Nanobody substitutions against the activator of osmoprotectant transporter ProP

The target was the activator of osmoprotectant transporter ProP, a bacterial protein. The modelled site combined its largely loop-like N-terminal stretch with helices and loops further along the chain.

Target sequence: MKSMNTSTTTQPEAVEPATAAAAPTAAPTPRALLKQLQTQFPAFRDFLPLSIGIDKQLLAVMPELDRKTMRTALGIHTGSLRYLKVMEKAKVRHNLDGTPGAEVTDTHRAHATEVLKERYKKEAERKKAERDAKAAEEAARVRADKLNQLAAKFSRKG

Starting nanobody (VHH, 124 residues): EVQLVESGGGLVQPGGSLRLSCAASGFNFRASTMSWVRQAPGKGLEWIGRIITIETKTYNPSLESLVTISRDNSKNTLYLQMNSLRAEDTATYYCARGKLKIHSGTATLGMDVWGQGTTVTVSS

Predicted starting complex, target first:
């Protein structure tokens, strides 16, 4: 067996067990998992448009992943503003290792644009509601002060 | 230059424990999947396990109770803790950097850089 720093000659299909049985471990939270993915894999690290089957690629190399946790982490990533902005202009999807795969369709780019528009609309509505709430709070304070002044005038009872 | 250097091998008695180290340089260790593999004299390679993050590890089921893989990203070092060693654990132990292989959208994990190995002998 030769296992020198010339390992490019060496990888017989390395025998990972057909089902790598991870020790039972506490599943990470979805956000902790996402941070791991963004550290380890170019597609997540660089916010590349993701392959449609990226979940299958993840499970092939991390078979111990909890599928619900993985789907939540993917949702956080693909729903982020940074990812959606990338998808608006995306032409090619990428595999987990960052290599190119299938094309991004016009439908998928248009969907990203629509989601971004809805997000900006909701944010504008929230900011307006916040301004309206602050204005109403101020108006209520002014009204309460006026009522206290009126109550003071009329509290000279007879 | 990409390098992996194992250390910590030697002679140990049956039932003993040993911790191997793998010093990495020349690449982004924190972002790399790392594996341990061993080869007993006259035998083929036996995969021990891999570590993707500090918390995400996968082991060969036949070795899972005997080994623990860990990493220290601040020191660019991979570790293999072995306990309750037996004569059949005598081998040359290698660390290796994982390499994703994507073929037709299917991912597998191979190894592209290997160290020179450190020899562990379990003997009275």
């Amino acid at each position: 067996m030769k296992s020198m720093n010339t390992s490019t000659t060496t990888q017989p299909e390395a025998v990972e067990p057909a089902t790598a049985a991870a020790a039972p471990t506490a599943a990470p939270t979805p956000r902790a998992l996402l941070k791991q993915l963004q550290t380890q894999f170019p597609a997540f690290r660089d916010f590349l448009p993701l392959s449609i089957g990226i979940d299958k690629q993840l499970l092939a190399v991390m078979p111990e992943l909890d599928r619900k946790t993985m789907r939540t982490a993917l949702g956080i990533h693909t729903g982020s503003l940074r990812y959606l902005k990338v998808m608006e202009k995306a032409k090619v999807r990428h595999n987990l290792d960052g290599t190119p795969g299938a094309e991004v369709t016009d439908t998928h780019r248009a969907h990203a644009t629509e989601v971004l528009k809805e997000r900006y609309k909701k944010e504008a509505e929230r900011k307006k509601a916040e301004r309206d709430a602050k204005a109403a709070e101020e108006a209520a304070r002014v009204r309460a002060d006026k009522l206290n002044q009126l109550a003071a005038k009329f509290s000279r009872k007879g | 230059e990409v390098q992996l250097v194992e250390s910590g091998g030697g002679l140990v008695q049956p039932g003993g424990s040993l911790r191997l180290s793998c010093a990495a340089s020349g690449f982004n260790f924190r972002a790399s999947t790392m594996s341990w593999v061993r080869q007993a004299p006259g035998k083929g390679l036996e995969w021990i396990g891999r570590i993707i993050t500090i918390e995400t590890k996968t082991y060969n089921p036949s070795l899972e109770s005997l080994v623990t893989i860990s990493r220290d990203n601040s020191k660019n070092t991979l570790y293999l803790q072995m306990n309750s060693l037996r004569a059949e654990d005598t081998a040359t132990y290698y660390c290796a950097r994982g390499k994703l292989k994507i073929h037709s959208g299917t991912a597998t994990l191979g190894m592209d850089v290997w160290g020179q190995g450190t020899t562990v002998t379990v003997s009275s």

All structures and binding effects described here were predicted by computation, and none is an experimental finding. Numbering runs sequentially along each chain and follows no antibody scheme. Each round made one substitution in the parent, meaning the best nanobody up to that point.

Round 1. Changing M to T at position 111, in CDR3, was predicted to be neutral. M111 had rested against target A14, whereas the shorter threonine only grazed target E13, and binder L45 lost its contact with target P12. These small contacts seemed dispensable, but with nothing gained the parent was kept.

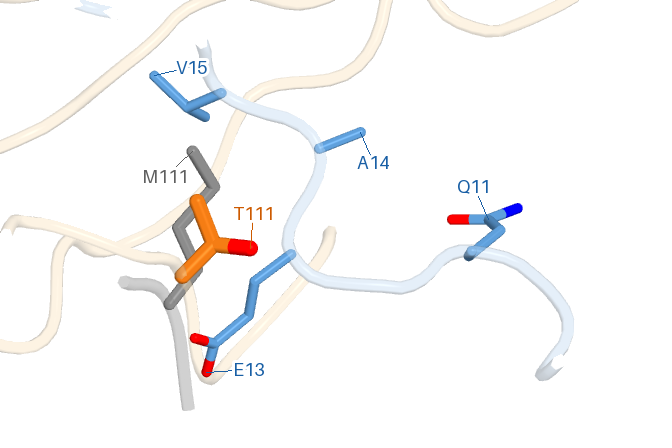
M to T at position 111, with the old side chain in gray, the new one in orange and target Q11, E13, A14 and V15 in blue. These views use one predicted model apiece and draw its polar contacts as dashes; some don't hold up in repeat predictions, and the text doesn't count them.

Round 2. Substituting A to H at position 107, in CDR3, was predicted to impair binding. The alanine had sat against target Q57, and the variant could not be placed reliably on the target. An imidazole ring may have needed more room than was available, and A107 stayed.

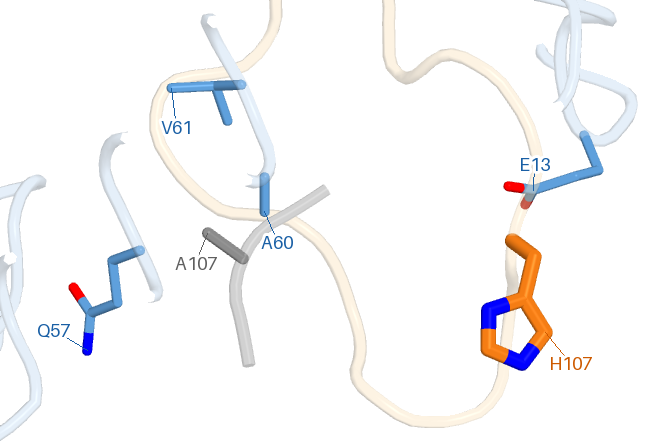
A to H at position 107, overlaid on the parent's pose near target Q57, A60 and V61.

Round 3. With L to V at position 109, in CDR3, the nanobody was predicted to bind about as well as before. L109 had only brushed target E16 and V61, so there was probably little to lose. The variant's binding mode was uncertain, however, and it was not adopted.

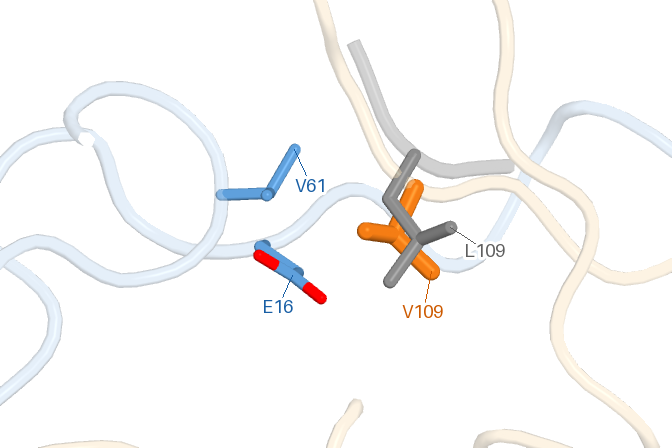
L to V at position 109, beside target E16 and V61.

Round 4. The substitution of T to V at position 56, in CDR2, was predicted to diminish binding and was dropped. T56 had hydrogen-bonded to target Q36 and lain against target E64. Valine is similar in size but lacks the hydroxyl, so losing that bond was a plausible cause, although no dependable model of the complex confirmed it.

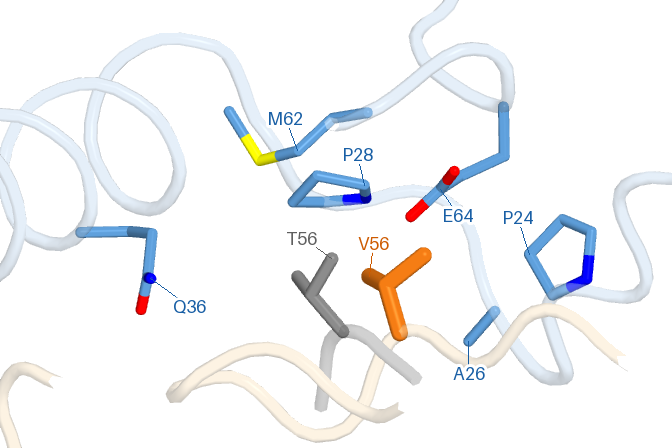
T to V at position 56, among target P28, Q36, M62 and E64.

Round 5. Exchanging R to K at position 30, in CDR1, left predicted binding essentially unchanged. The hydrogen bond to target Q40 came from this residue's backbone and survived the swap, which probably explained the tolerance. Binder M111 lost its contact with target A14, and the parent was retained.

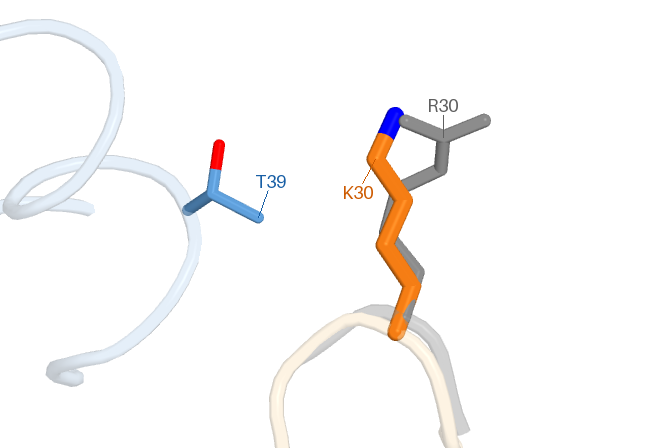
R to K at position 30, next to target T39.

Round 6. The variant with I to L at position 102, in CDR3, was predicted to bind worse and was set aside. I102 had nestled against target N95 and D97, while leucine gave no well-defined complex. Since the two side chains are isomers, the fit to this target loop probably depended on where the chain branched.

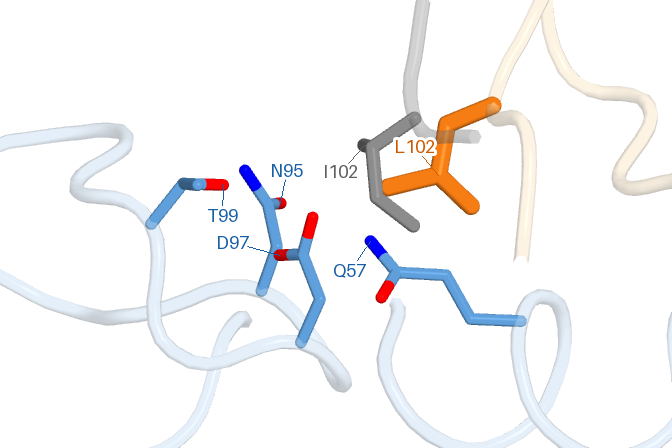
I to L at position 102, overlaid on the parent's pose near target N95, D97 and T99.

Round 7. Changing R to V at position 50, in CDR2, was predicted to be deleterious. R50 had lain against target E16, formed a salt bridge with it and hydrogen-bonded to the backbone of target V61. A short nonpolar side chain can supply neither bond, which may be why the variant found no clear placement. R50 stayed.

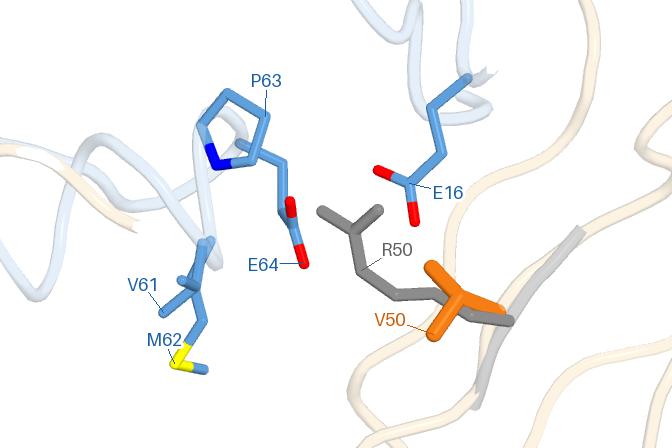
R to V at position 50, overlaid on the parent's pose near target E16, V61 and E64.

Round 8. Substituting T to R at position 58, in CDR2, was predicted to improve binding. Threonine had touched target A20 and hydrogen-bonded to E64. Arginine formed salt bridges with target E16 and E64, bonded to the A20 backbone and packed against A20, A21 and P63, while binder P61 shifted from target A21 to T19. A long cationic side chain appeared to suit this acidic patch, and the variant became the parent.

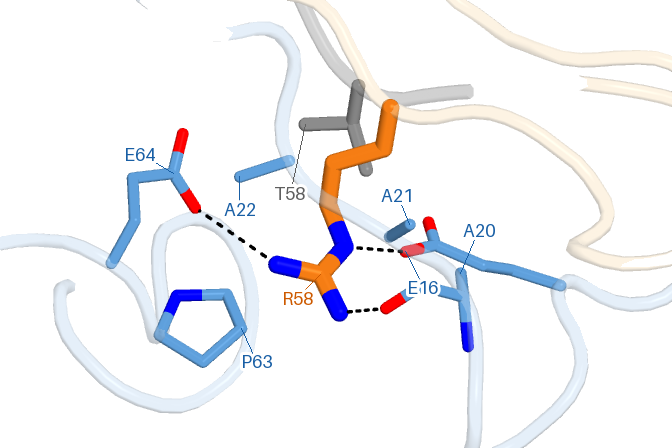
T to R at position 58, among target E16, A20, A21, P63 and E64.

Round 9. The change of T to Y at position 108, in CDR3, was predicted to be neutral. A glancing contact with target V61 gave way to packing against target V15. Binder R58 gained contact with target E16, while binder T53 lost contact with target Q40. These changes may have cancelled out, and the tyrosine was not kept.

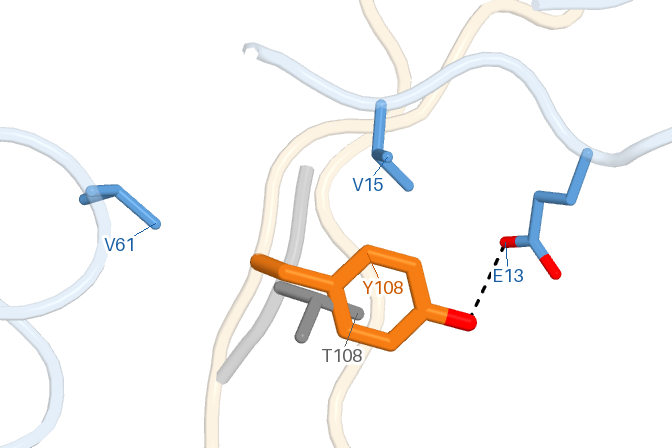
T to Y at position 108, beside target E13, V15 and V61.

Round 10. With A to R at position 107, the nanobody was predicted to bind far worse. No trustworthy complex emerged once arginine replaced the methyl group beside target Q57. Together with the histidine result, this suggested that space here was limited, and alanine was retained.

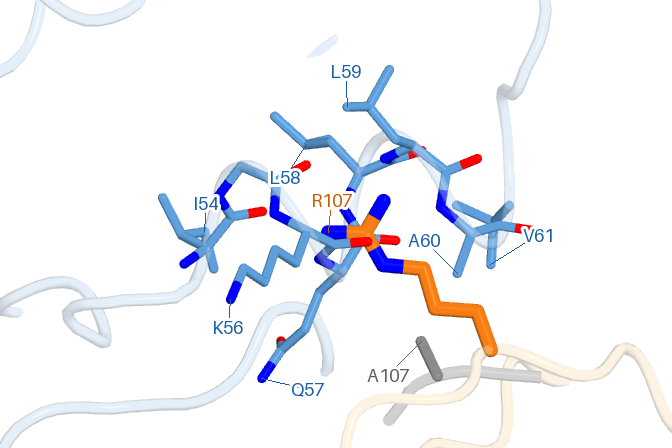
A to R at position 107, overlaid on the parent's pose along target I54 to V61.

Round 11. Exchanging R to H at position 58 was predicted to diminish binding sharply. The variant's position on the target was unresolved, and it was discarded. Histidine is shorter than arginine and mostly uncharged, so it probably could not bridge target E16 and E64.

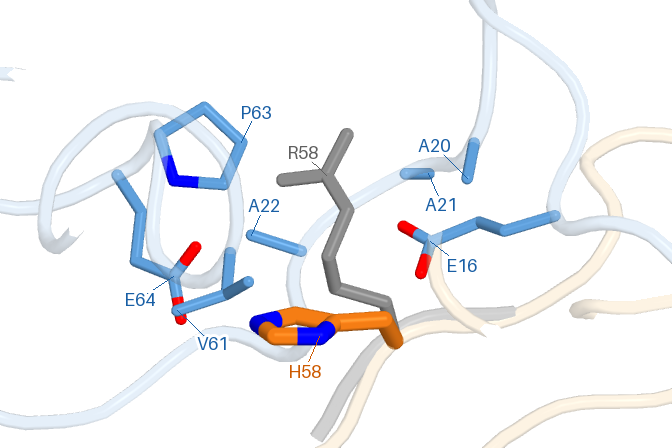
R to H at position 58, overlaid on the parent's pose near target E16, A20, P63 and E64.

Round 12. The substitution of R to N at position 58 was predicted to be strongly deleterious, again without a reliable complex. Asparagine can form hydrogen bonds, as threonine and histidine can, so polarity alone seemed insufficient. Arginine's reach and charge were the likely advantage, and R58 stayed.

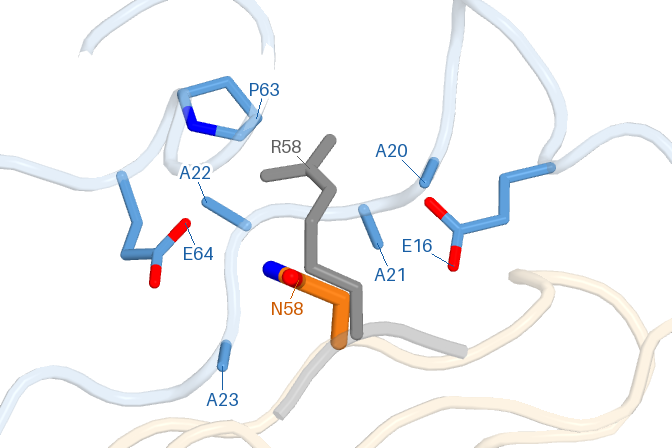
R to N at position 58, among target E16, A20, A21, P63 and E64.

Round 13. Changing D to L at position 112, in CDR3, was predicted to impair binding severely. D112 had made no consistent contact with the target and the variant could not be placed with confidence, so contacts did not explain the result. The aspartate, which was kept, may have supported the loop's shape.

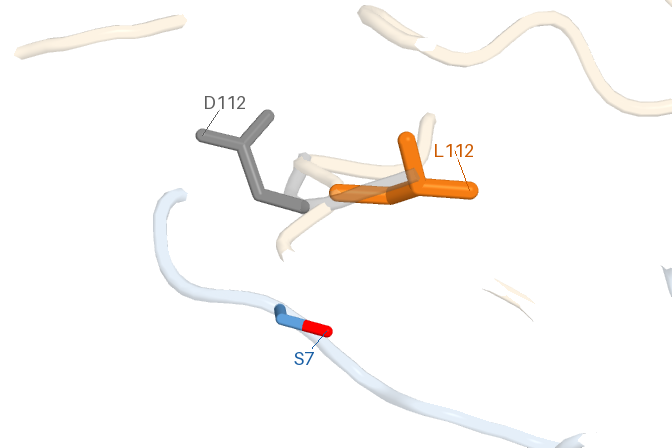
D to L at position 112, overlaid on the parent's pose near target S7.

Round 14. The variant with S to L at position 32, in CDR1, was predicted to bind worse. Serine had lightly touched target Q40, whereas leucine made no lasting contact. Binder T53 also lost contact with target Q40, although binder R50 gained packing against target E16. The added bulk may have disturbed the neighbouring loops, and the parent stood.

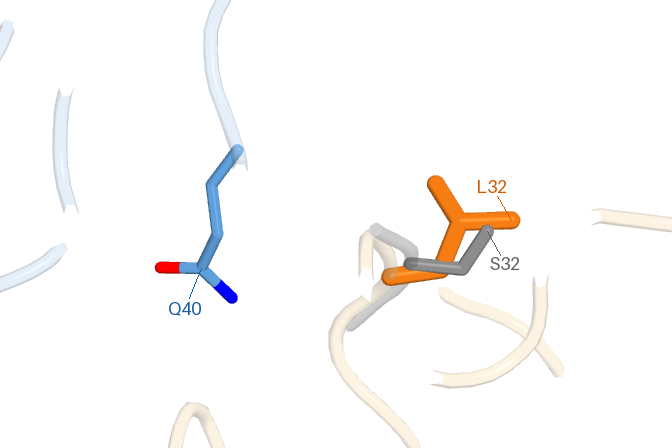
S to L at position 32, next to target Q40.

Round 15. Substituting L to F at position 100, in CDR3, was predicted to diminish binding greatly. L100 had sat among target F41, V61, L96 and D97, a mostly hydrophobic pocket. The variant had no convincing bound arrangement, perhaps because a rigid ring fitted the pocket poorly, and it was dropped.

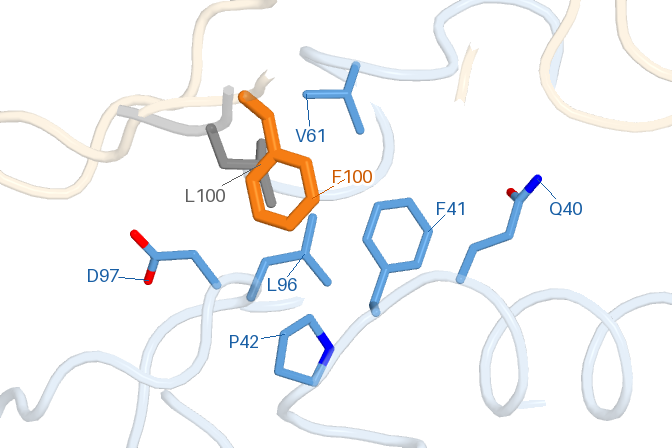
L to F at position 100, among target F41, V61, L96 and D97.

Round 16. Changing T to Y at position 56 was predicted to boost binding greatly. In this parent T56 had packed only against target M62, whereas tyrosine reached target P28, L33, M62, E64 and L65. Binder A31 also gained contact with target T39, while binder E55 lost a backbone hydrogen bond to target T25 and binder R58 lost its salt bridge to target E64. The ring apparently outweighed these losses by covering a largely nonpolar patch that valine would have been too small to span. This variant became the parent.

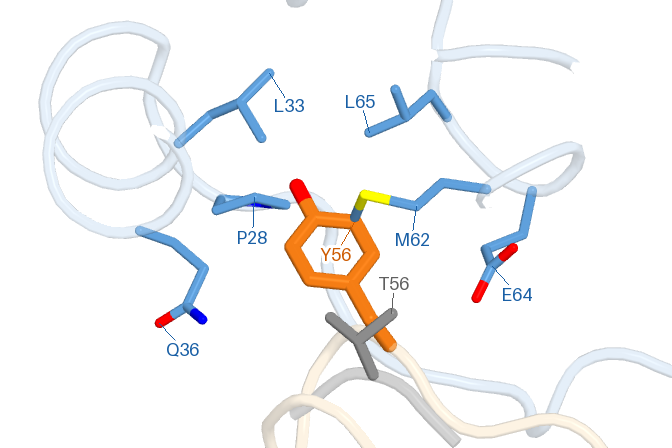
T to Y at position 56, among target P28, L33, M62, E64 and L65.

Round 17. The substitution of T to Q at position 33, in CDR1, was predicted to be beneficial and was carried forward. Threonine had scarcely reached target Q40, but glutamine hydrogen-bonded to both its backbone and its side chain, probably helped by its greater length. Binder E55 also gained a hydrogen bond to target Q36, and binder L100 gained packing against target V61.

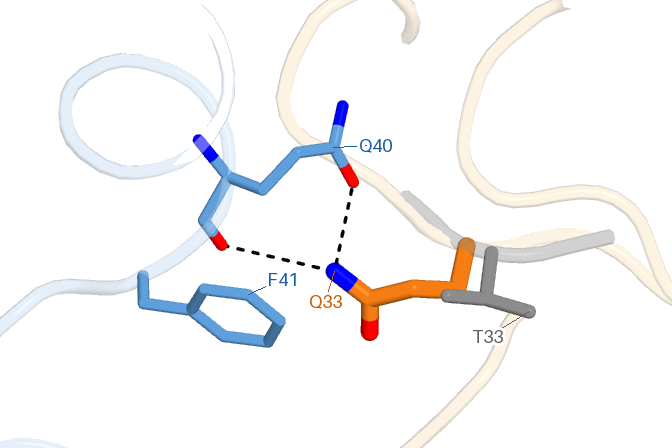
T to Q at position 33, beside target Q40 and F41.

Round 18. With L to F at position 100, now alongside binder Q33 and Y56, the nanobody was predicted to bind worse. Phenylalanine kept the contacts with target F41 and V61 but lost those with L96 and D97, and binder Q33 lost its bond to the target Q40 backbone. Leucine seemed to match the pocket's shape more closely and was retained.

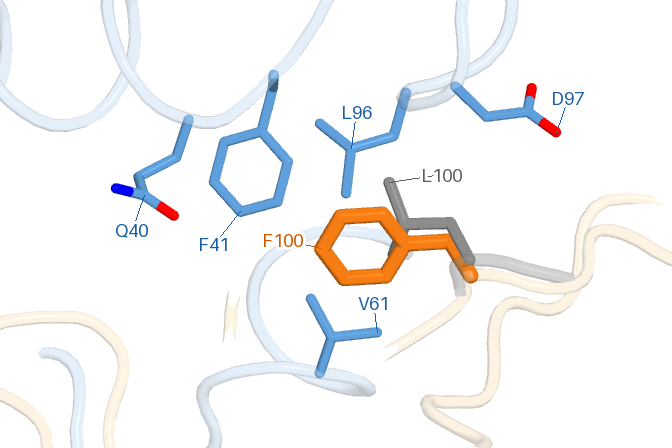
L to F at position 100, near target Q40, F41, V61, L96 and D97.

The best design overall came from round 17 and combined T to Q at position 33, T to Y at position 56 and T to R at position 58. It was predicted to bind far better than the starting nanobody, and its interface was modelled with confidence.

Final nanobody: EVQLVESGGGLVQPGGSLRLSCAASGFNFRASQMSWVRQAPGKGLEWIGRIITIEYKRYNPSLESLVTISRDNSKNTLYLQMNSLRAEDTATYYCARGKLKIHSGTATLGMDVWGQGTTVTVSS

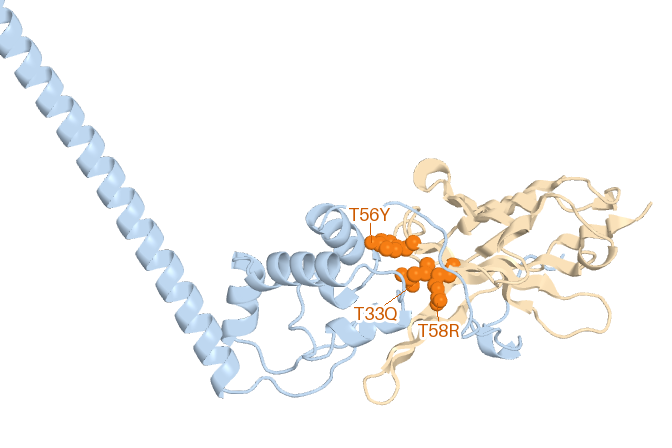
The whole final complex, with the target in pale blue, the binder in pale orange and the side chains that differ from the start as orange spheres.

Overall, the predictions favored an interface built around CDR2, with arginines at binder positions 50 and 58 facing target E16 and E64, and a tyrosine at 56 covering the nonpolar patch around target L33 and M62. In CDR1 they favored a glutamine at 33, long enough to hydrogen-bond to target Q40. In CDR3 they favored keeping leucine at 100 for the pocket at target F41 and L96, isoleucine at 102 against target N95 and D97, a small alanine at 107 beside target Q57, and aspartate at 112. The substitutions tried at binder positions 30, 108, 109 and 111 made little predicted difference. The choices to avoid, on the same computed evidence, were shorter uncharged residues at 50 or 58, valine at 56, phenylalanine at 100, bulky side chains at 107, and leucine at 32, 102 or 112.